# A nanobody against a DPANN PIN domain nuclease

The target, a PIN domain nuclease from the DPANN group: MENNICLDTDFLVAFLRNDPEAVQWIKQNEEKCTLATTTINLFELHHGAAKSNKKEQNKEKVNQLGQRLIQLTLSAKSAEKAGELLAHLEKTGQPIHIKDILIGSITLAEGFAVKTNNKKHFERIDGLNVL

The starting nanobody, numbered sequentially along its chain: QVQLVESGGGLVQAGGSLRLSCAASGRTFQQYAYGWFRQAPGKEREFVAAIGSLLGSTYYADSVKGRFTISRDNAKNTVYLQMNSLKPEDTAVYYCAAVQFLRGSIRDADGYPYWGQGTQVTVSS

Backbone model:
Amino acid sequence: MENNICLDTDFLVAFLRNDPEAVQWIKQNEEKCTLATTTINLFELHHGAAKSNKKEQNKEKVNQLGQRLIQLTLSAKSAEKAGELLAHLEKTGQPIHIKDILIGSITLAEGFAVKTNNKKHFERIDGLNVL
Amino acid sequence: QVQLVESGGGLVQAGGSLRLSCAASGRTFQQYAYGWFRQAPGKEREFVAAIGSLLGSTYYADSVKGRFTISRDNAKNTVYLQMNSLKPEDTAVYYCAAVQFLRGSIRDADGYPYWGQGTQVTVSS
Repeated sequence: MENNICLDTDFLVAFLRNDPEAVQWIKQNEEKCTLATTTINLFELHHGAAKSNKKEQNKEKVNQLGQRLIQLTLSAKSAEKAGELLAHLEKTGQPIHIKDILIGSITLAEGFAVKTNNKKHFERIDGLNVL
Repeated sequence: QVQLVESGGGLVQAGGSLRLSCAASGRTFQQYAYGWFRQAPGKEREFVAAIGSLLGSTYYADSVKGRFTISRDNAKNTVYLQMNSLKPEDTAVYYCAAVQFLRGSIRDADGYPYWGQGTQVTVSS
């Protein structure tokens, strides 16, 4: 079984700020794990950069980060999974933000676990391994 | 897809130094982890060193720790192996390898789908 790990936006923000726990986690895992993010996560990082006081500097940091990660995208297959999962959560009264369902569904469809500092964002997604 | 071309091999006396280069071509150089492996005649290919893609953490075989240094230059799409204090037992063909989707440890040759053709390093006594 492959150790495929998708890095969520909040974890990536911590990493970009040189948070010791995030940096140590990468050091411990990049020997044996495939590290990725989704283009939805990159959207969130670029939105943050565009709103920041250092727009060009932060845009470049996001671009460089994205170049070092595998970038998972919304495919026809992951879109089908996202739609099915969203319908299930609505039926059971468990609302979820569209960004989280897209990130979680892409991650799940590609066979990845998600690494996040906000596990509650993804706990409702059956079958997704949340780290 | 990535193509890998090693260079910098040659003949060197024991105690000497050599720097191997691995030029990578392709659009996604920075997303790959890279490894150096070596194979002496009649022996299996063995792990020498590896470097990760995101943070660039480095890993070494015990037999080369303290003597060899792996590095990467993302601007030049090149991976290096600086080999110091060379010994006759370092004599081998050295291969650069690349992987995007690990199926195990970065140390395991079986997990690397892309390989260079190799460069000969010969250390004379």

All structures and binding effects described here are computed, not measured.

## The target's helices and strands

Q: The reference, meaning the best design so far, is initially the starting nanobody. How does it fare with phenylalanine in place of Leu55 and aspartate in place of Ile106?

A: The mutant underperforms badly in silico, and no reliable complex is predicted. In the reference, CDR2's Leu55 rests against the target's helical Phe15, Ile26 and Lys27, while CDR3's Ile106 lies on target Glu31. A rigid ring may fit the helical patch poorly, and aspartate may repel the glutamate.

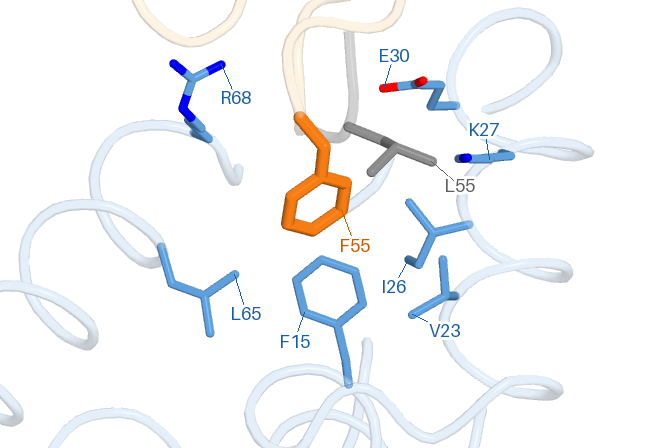
Phenylalanine in place of Leu55 near target Phe15, Ile26 and Lys27, with the old side chain gray, the new one orange and target residues blue. Here and below, any dashes link polar atoms that lie close in one sampled model; a bond that most other predictions lack is treated as absent in the text.

Q: What about asparagine in place of Gly56 and leucine in place of Phe101?

A: These swaps are expected to reduce affinity sharply. Phe101, in CDR3, covers the target's strand residues Thr34 and Ile70, which the smaller leucine only grazes. Asn56 adds little contact and may strain CDR2 where glycine bends easily.

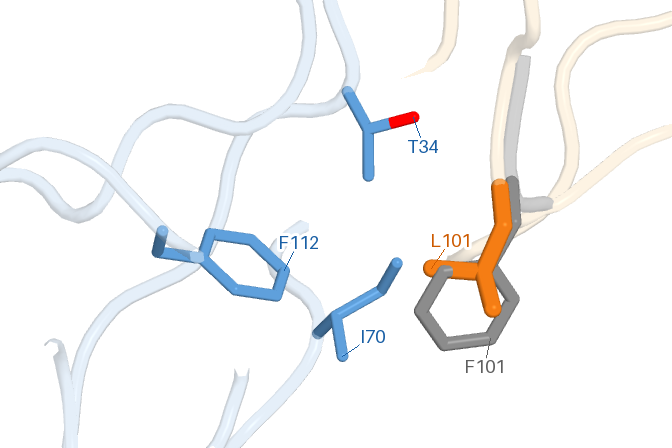
Leucine in place of Phe101, with target Thr34, Ile70 and Phe112.

Q: How does glycine in place of Gln30 fare alongside serine in place of Gly111?

A: This mutant outperforms in silico and becomes the reference. Glycine gives up CDR1's hydrogen bond to target Gln67 and most of its packing against Gln67 and Arg68. However, the binder's neighbouring Gln31 gains a backbone-to-backbone hydrogen bond with Gln67, perhaps because the loop can settle closer. Position 111 has no lasting target contact either way.

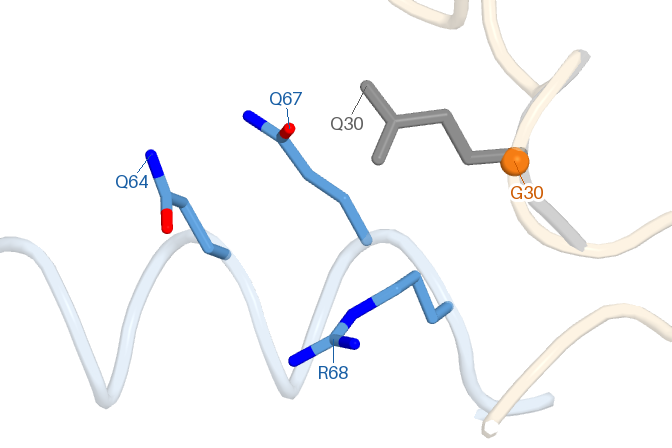
Glycine in place of Gln30, with target Gln64, Gln67 and Arg68.

Q: What follows from glutamate in place of Leu54 and methionine in place of Ser57, both in CDR2?

A: A large reduction in affinity is expected, and the binding mode becomes uncertain. Leu54 sits among the target's hydrophobic Phe15, Ile26, Leu35 and Leu69, where burying a charge is probably costly. Ser57 hydrogen bonds to target Glu30 through a hydroxyl that methionine lacks.

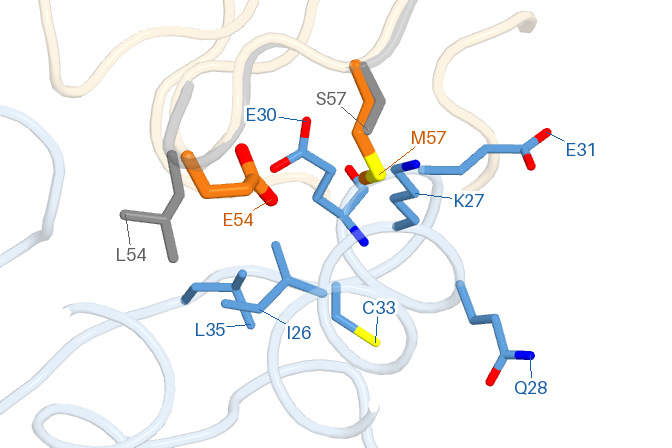
Glutamate in place of Leu54 and methionine in place of Ser57, laid onto the reference's pose near target Ile26, Glu30 and Leu35.

Q: What happens with phenylalanine in place of Tyr34 and tyrosine in place of Phe101?

A: The pair is expected to enhance affinity, and both swaps enter the reference. Tyr101 keeps an aromatic ring against target Thr34 and Ile70, while binder position 34 makes no steady target contact before or after. The contacts do not explain the gain.

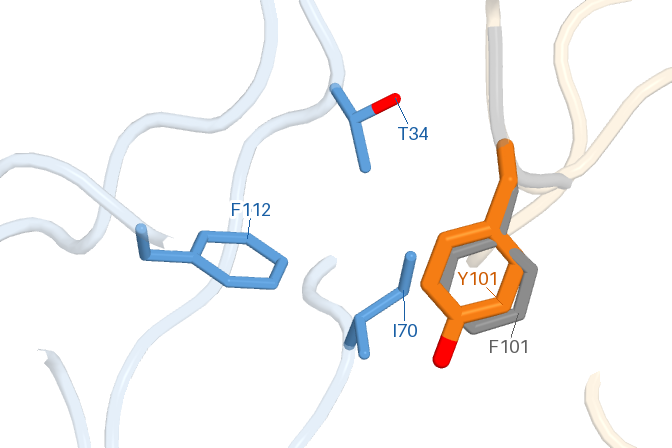
Tyrosine in place of Phe101, with target Thr34, Ile70 and Phe112.

## The CDR3 side of the interface

Q: How does a mutant with leucine in place of Ile106 and proline in place of Ala109 compare?

A: It performs about equally in silico, so the reference stays. Leucine preserves the packing and backbone hydrogen bond with target Glu31, and position 109 remains out of steady contact. The binder's Tyr59 and Ser105 gain hydrogen bonds to the target's Lys27 backbone and Glu31 respectively, while Tyr101 stops packing against Thr34. These shifts may cancel out.

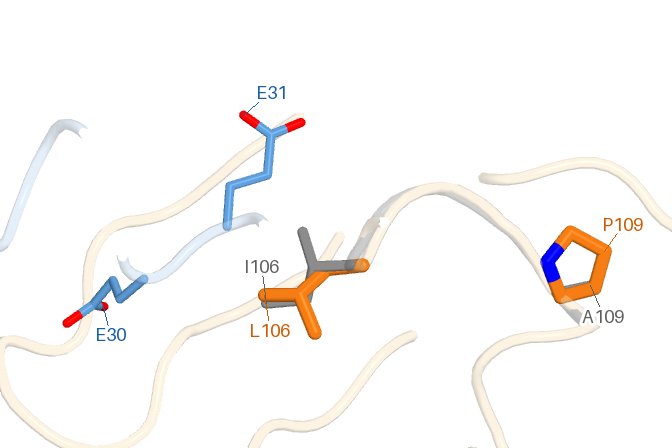
Leucine in place of Ile106 and proline in place of Ala109, with target Glu30 and Glu31.

Q: And threonine in place of Ser105 with aspartate in place of Pro113?

A: Predicted affinity is essentially unchanged, and neither swap is kept. Threonine, like serine, only brushes target Glu31 and Lys32, and position 113 forms no lasting contact. Tyr101 now reaches target Phe112, without evident benefit.

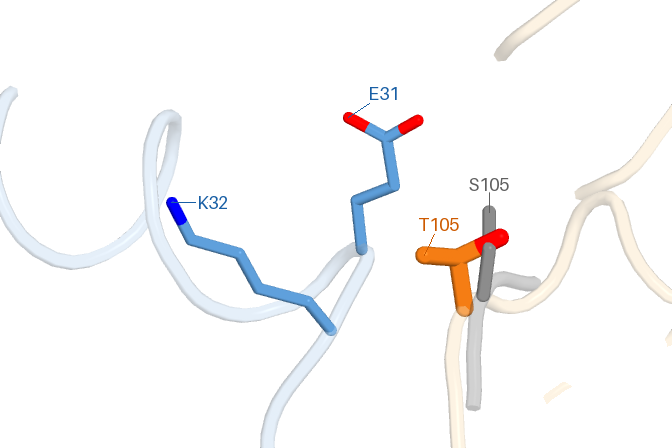
Threonine in place of Ser105, with target Glu31 and Lys32.

Q: What results from glutamine in place of Gly30 and arginine in place of Tyr101?

A: The mutant underperforms in silico. Gln30 recovers its hydrogen bond to target Gln67 and its packing there and on Arg68. Arg101 still touches target Thr34 but loses Ile70, suggesting that a flexible, charged chain covers this surface less well than a ring. Undoing the earlier glycine swap may also contribute.

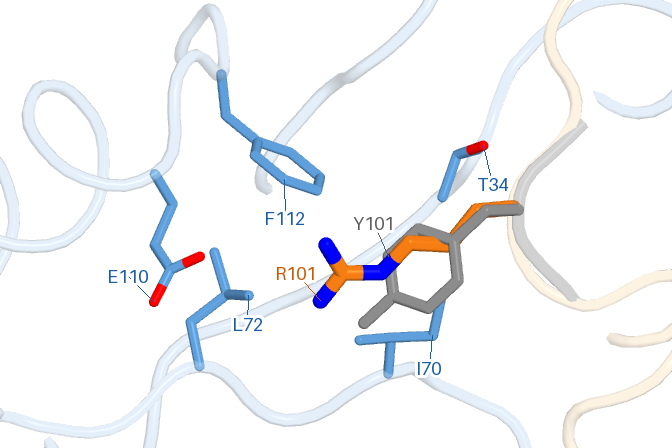
Arginine in place of Tyr101, with target Thr34, Ile70 and Phe112.

## CDR2 and the target's Glu30

Q: What is the effect of isoleucine in place of Leu54 and lysine in place of Ile106?

A: Affinity is expected to drop steeply. Ile54 meets the same hydrophobic residues as leucine. Lys106 still lies on target Glu31 but trades its backbone pairing there for a hydrogen bond to Glu30's backbone. Meanwhile, the binder's Gly56 and Ser57 lose their backbone hydrogen bonds to Glu30, although Ser53 gains one. Either swap could be disturbing this network.

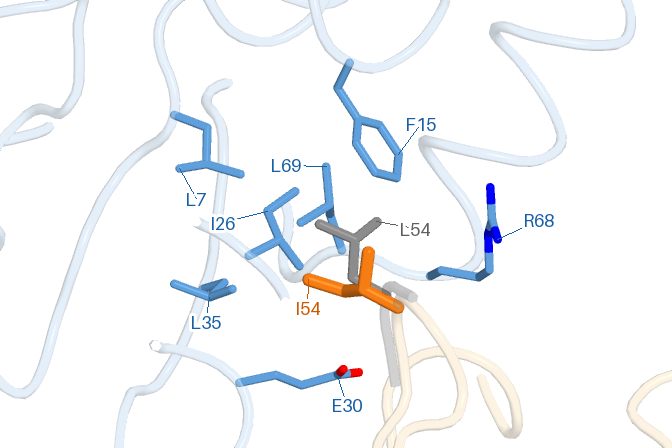
Isoleucine in place of Leu54, with target Phe15, Ile26, Leu35 and Leu69.

Q: How do asparagine in place of Thr28, glutamate in place of Leu55 and threonine in place of Ser105 fare together?

A: They underperform by a wide margin in silico. Glu55 keeps contact with target Lys27 but abandons the hydrophobic Phe15, Val23 and Ile26, and the binder's Leu54 loses Leu35. This lost packing is the likeliest cause, since position 28 has no steady contact and the glancing Thr105 appeared earlier in a neutral mutant.

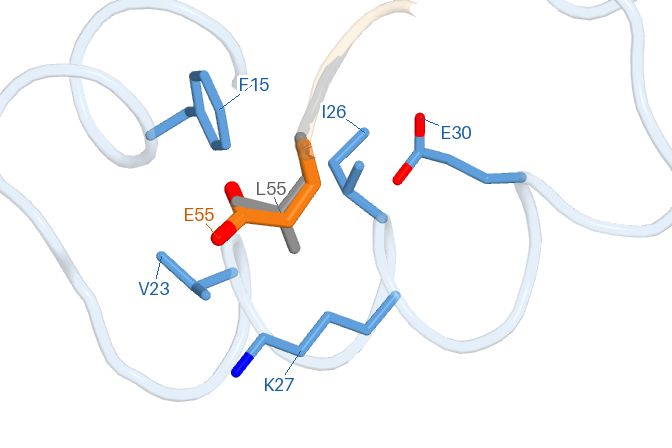
Glutamate in place of Leu55, with target Phe15, Val23, Ile26 and Lys27.

Q: What about arginine in place of Gly52, aspartate in place of Ser53 and phenylalanine in place of Gly104?

A: This combination is expected to reduce affinity. Positions 52 and 53 originally just skim target Glu30. Arg52 now presses against it and hydrogen bonds to the backbones of Glu30 and Cys33, but Asp53 brings a like charge close to Glu30. The binder's Gly56 and Ser57 lose their backbone bonds to that glutamate, suggesting crowding or repulsion. Phe104, like glycine, scarcely meets the target.

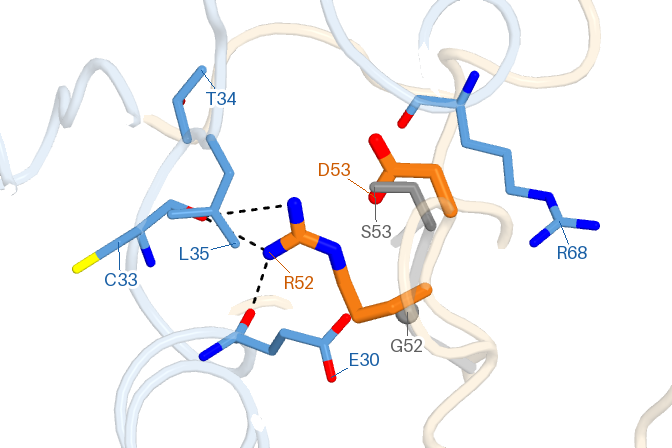
Arginine in place of Gly52 and aspartate in place of Ser53, with target Glu30, Cys33 and Leu35.

Q: How does the nanobody respond to histidine in place of Leu55 and glycine in place of Ser57?

A: In silico it underperforms severely, with no trustworthy placement on the target. Histidine puts a polar ring where leucine met the target's Phe15, Val23 and Ile26, and glycine removes the hydroxyl that bonded to target Glu30. Either loss could unsettle CDR2.

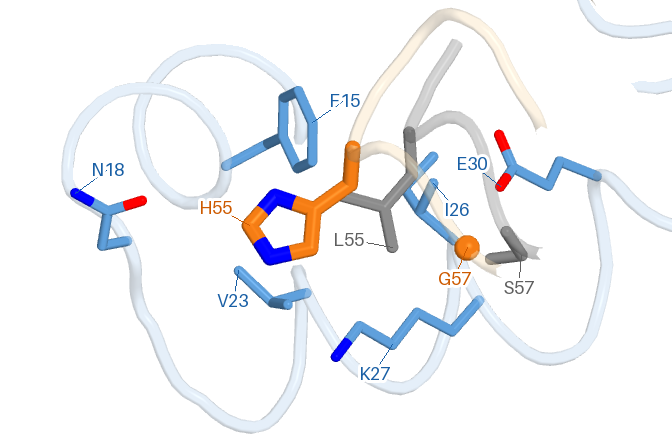
Histidine in place of Leu55 and glycine in place of Ser57, with target Phe15, Ile26 and Glu30.

## Around the target's Glu31 and neighbouring helix

Q: What comes of valine in place of Gln31, serine in place of Tyr59 and tryptophan in place of Leu102?

A: Expected affinity is greatly reduced. Val31 retains packing but loses glutamine's hydrogen bonds to the backbones of target Gln67 and Leu69. Ser59 replaces tyrosine's packing on target Glu31 with a hydrogen bond. Trp102 keeps leucine's contacts with target Lys32, Cys33 and Thr34 and extends to Glu31, which loses its backbone bond to the binder's Ile106 and its salt bridge to Arg107. The added bulk may displace these partners.

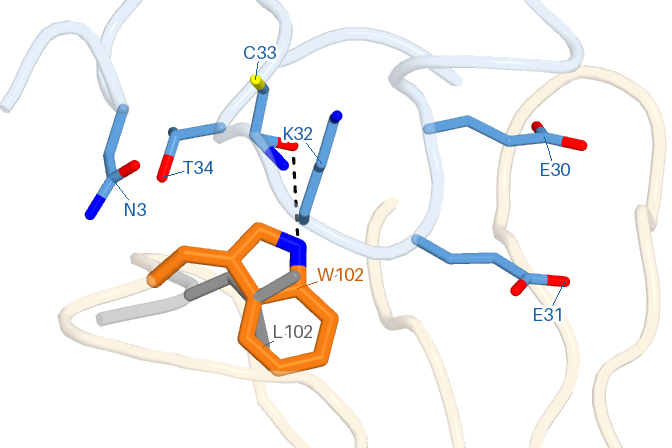
Tryptophan in place of Leu102, with target Glu31, Lys32, Cys33 and Thr34.

Q: What happens with alanine in place of Gly52, threonine in place of Ser105 and valine in place of Ile106?

A: Together they outperform in silico, and all three join the reference. Ala52 and Thr105 turn glancing contacts into packing against target Glu30 and Glu31 respectively. Val106 preserves isoleucine's packing and backbone bond with Glu31, though the binder's Gln100 stops packing on target Ile70. Small size adjustments plausibly improve the fit, but no single swap can be credited.

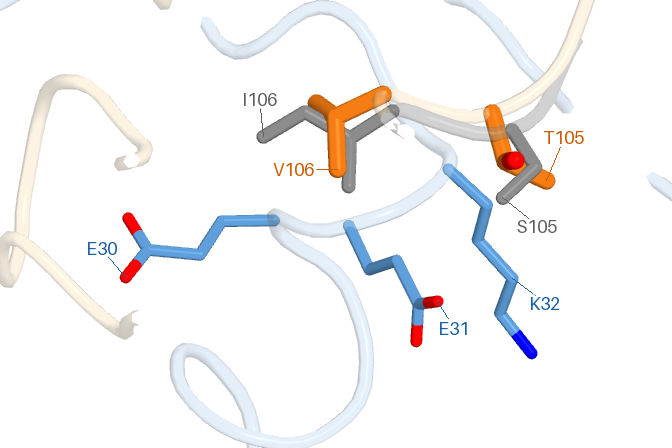
Valine in place of Ile106 and threonine in place of Ser105, with target Glu30, Glu31 and Lys32.

Q: How do arginine in place of Leu55 and tyrosine in place of Ser57 fare?

A: The mutant underperforms heavily in silico and yields no dependable complex, so the reference stands. Arginine brings a positive charge to leucine's largely hydrophobic site beside target Lys27. Tyrosine's hydroxyl probably sits too far out to reproduce serine's bond to target Glu30.

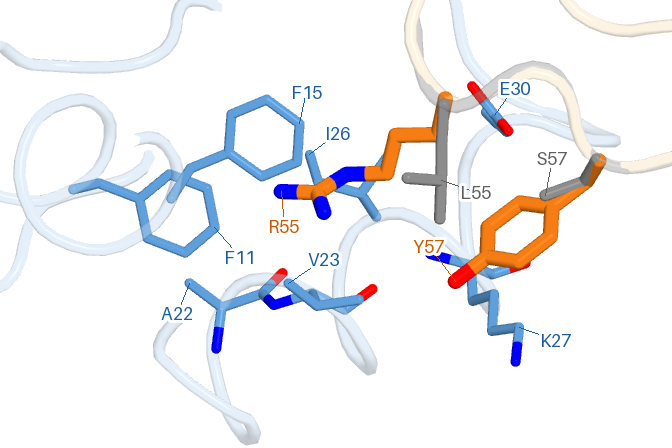
Arginine in place of Leu55 and tyrosine in place of Ser57, laid onto the reference's pose near target Phe15, Lys27 and Glu30.

## What the target wants

The best design carries Gly30, Phe34, Ala52, Tyr101, Thr105, Val106 and Ser111. It far outperforms the starting nanobody in silico, with a confidently predicted interface.

Its sequence: QVQLVESGGGLVQAGGSLRLSCAASGRTFGQYAFGWFRQAPGKEREFVAAIASLLGSTYYADSVKGRFTISRDNAKNTVYLQMNSLKPEDTAVYYCAAVQYLRGTVRDADSYPYWGQGTQVTVSS

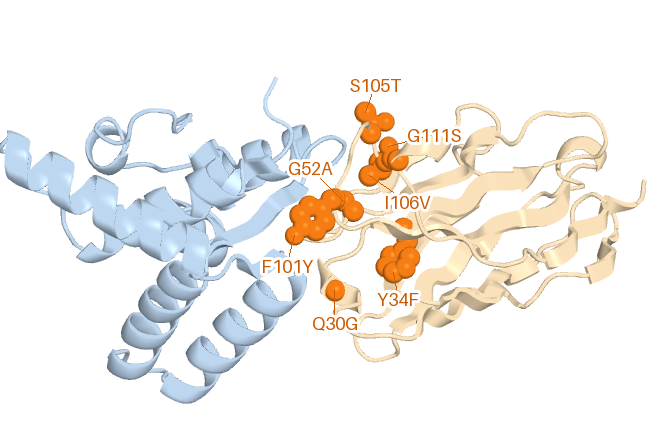
The final complex, with the target pale blue, the binder pale orange and side chains that differ from the start as orange spheres.

The predictions favor leucines at binder positions 54 and 55 against the target's hydrophobic patch around Phe15 and Ile26. Around target Glu30, they favor small residues, Ala52, Gly56 and Ser57, with CDR2's hydrogen bonds intact. Target Glu31 is best served by Tyr59, Thr105, an aliphatic residue at 106 and the salt bridge from Arg107.

They also favor an aromatic ring at 101 over target Thr34 and Ile70, Leu102 along Lys32 to Thr34, and Gly30 beside a Gln31 that bonds to the backbones of target Gln67 and Leu69.

Because swaps always came in groups, these preferences are inferences. The predictions argue against charges or rings in the leucine sites, charge at 106, acidic residues beside the target's glutamates, and bulk that disrupts the bonds to Glu30 and Glu31.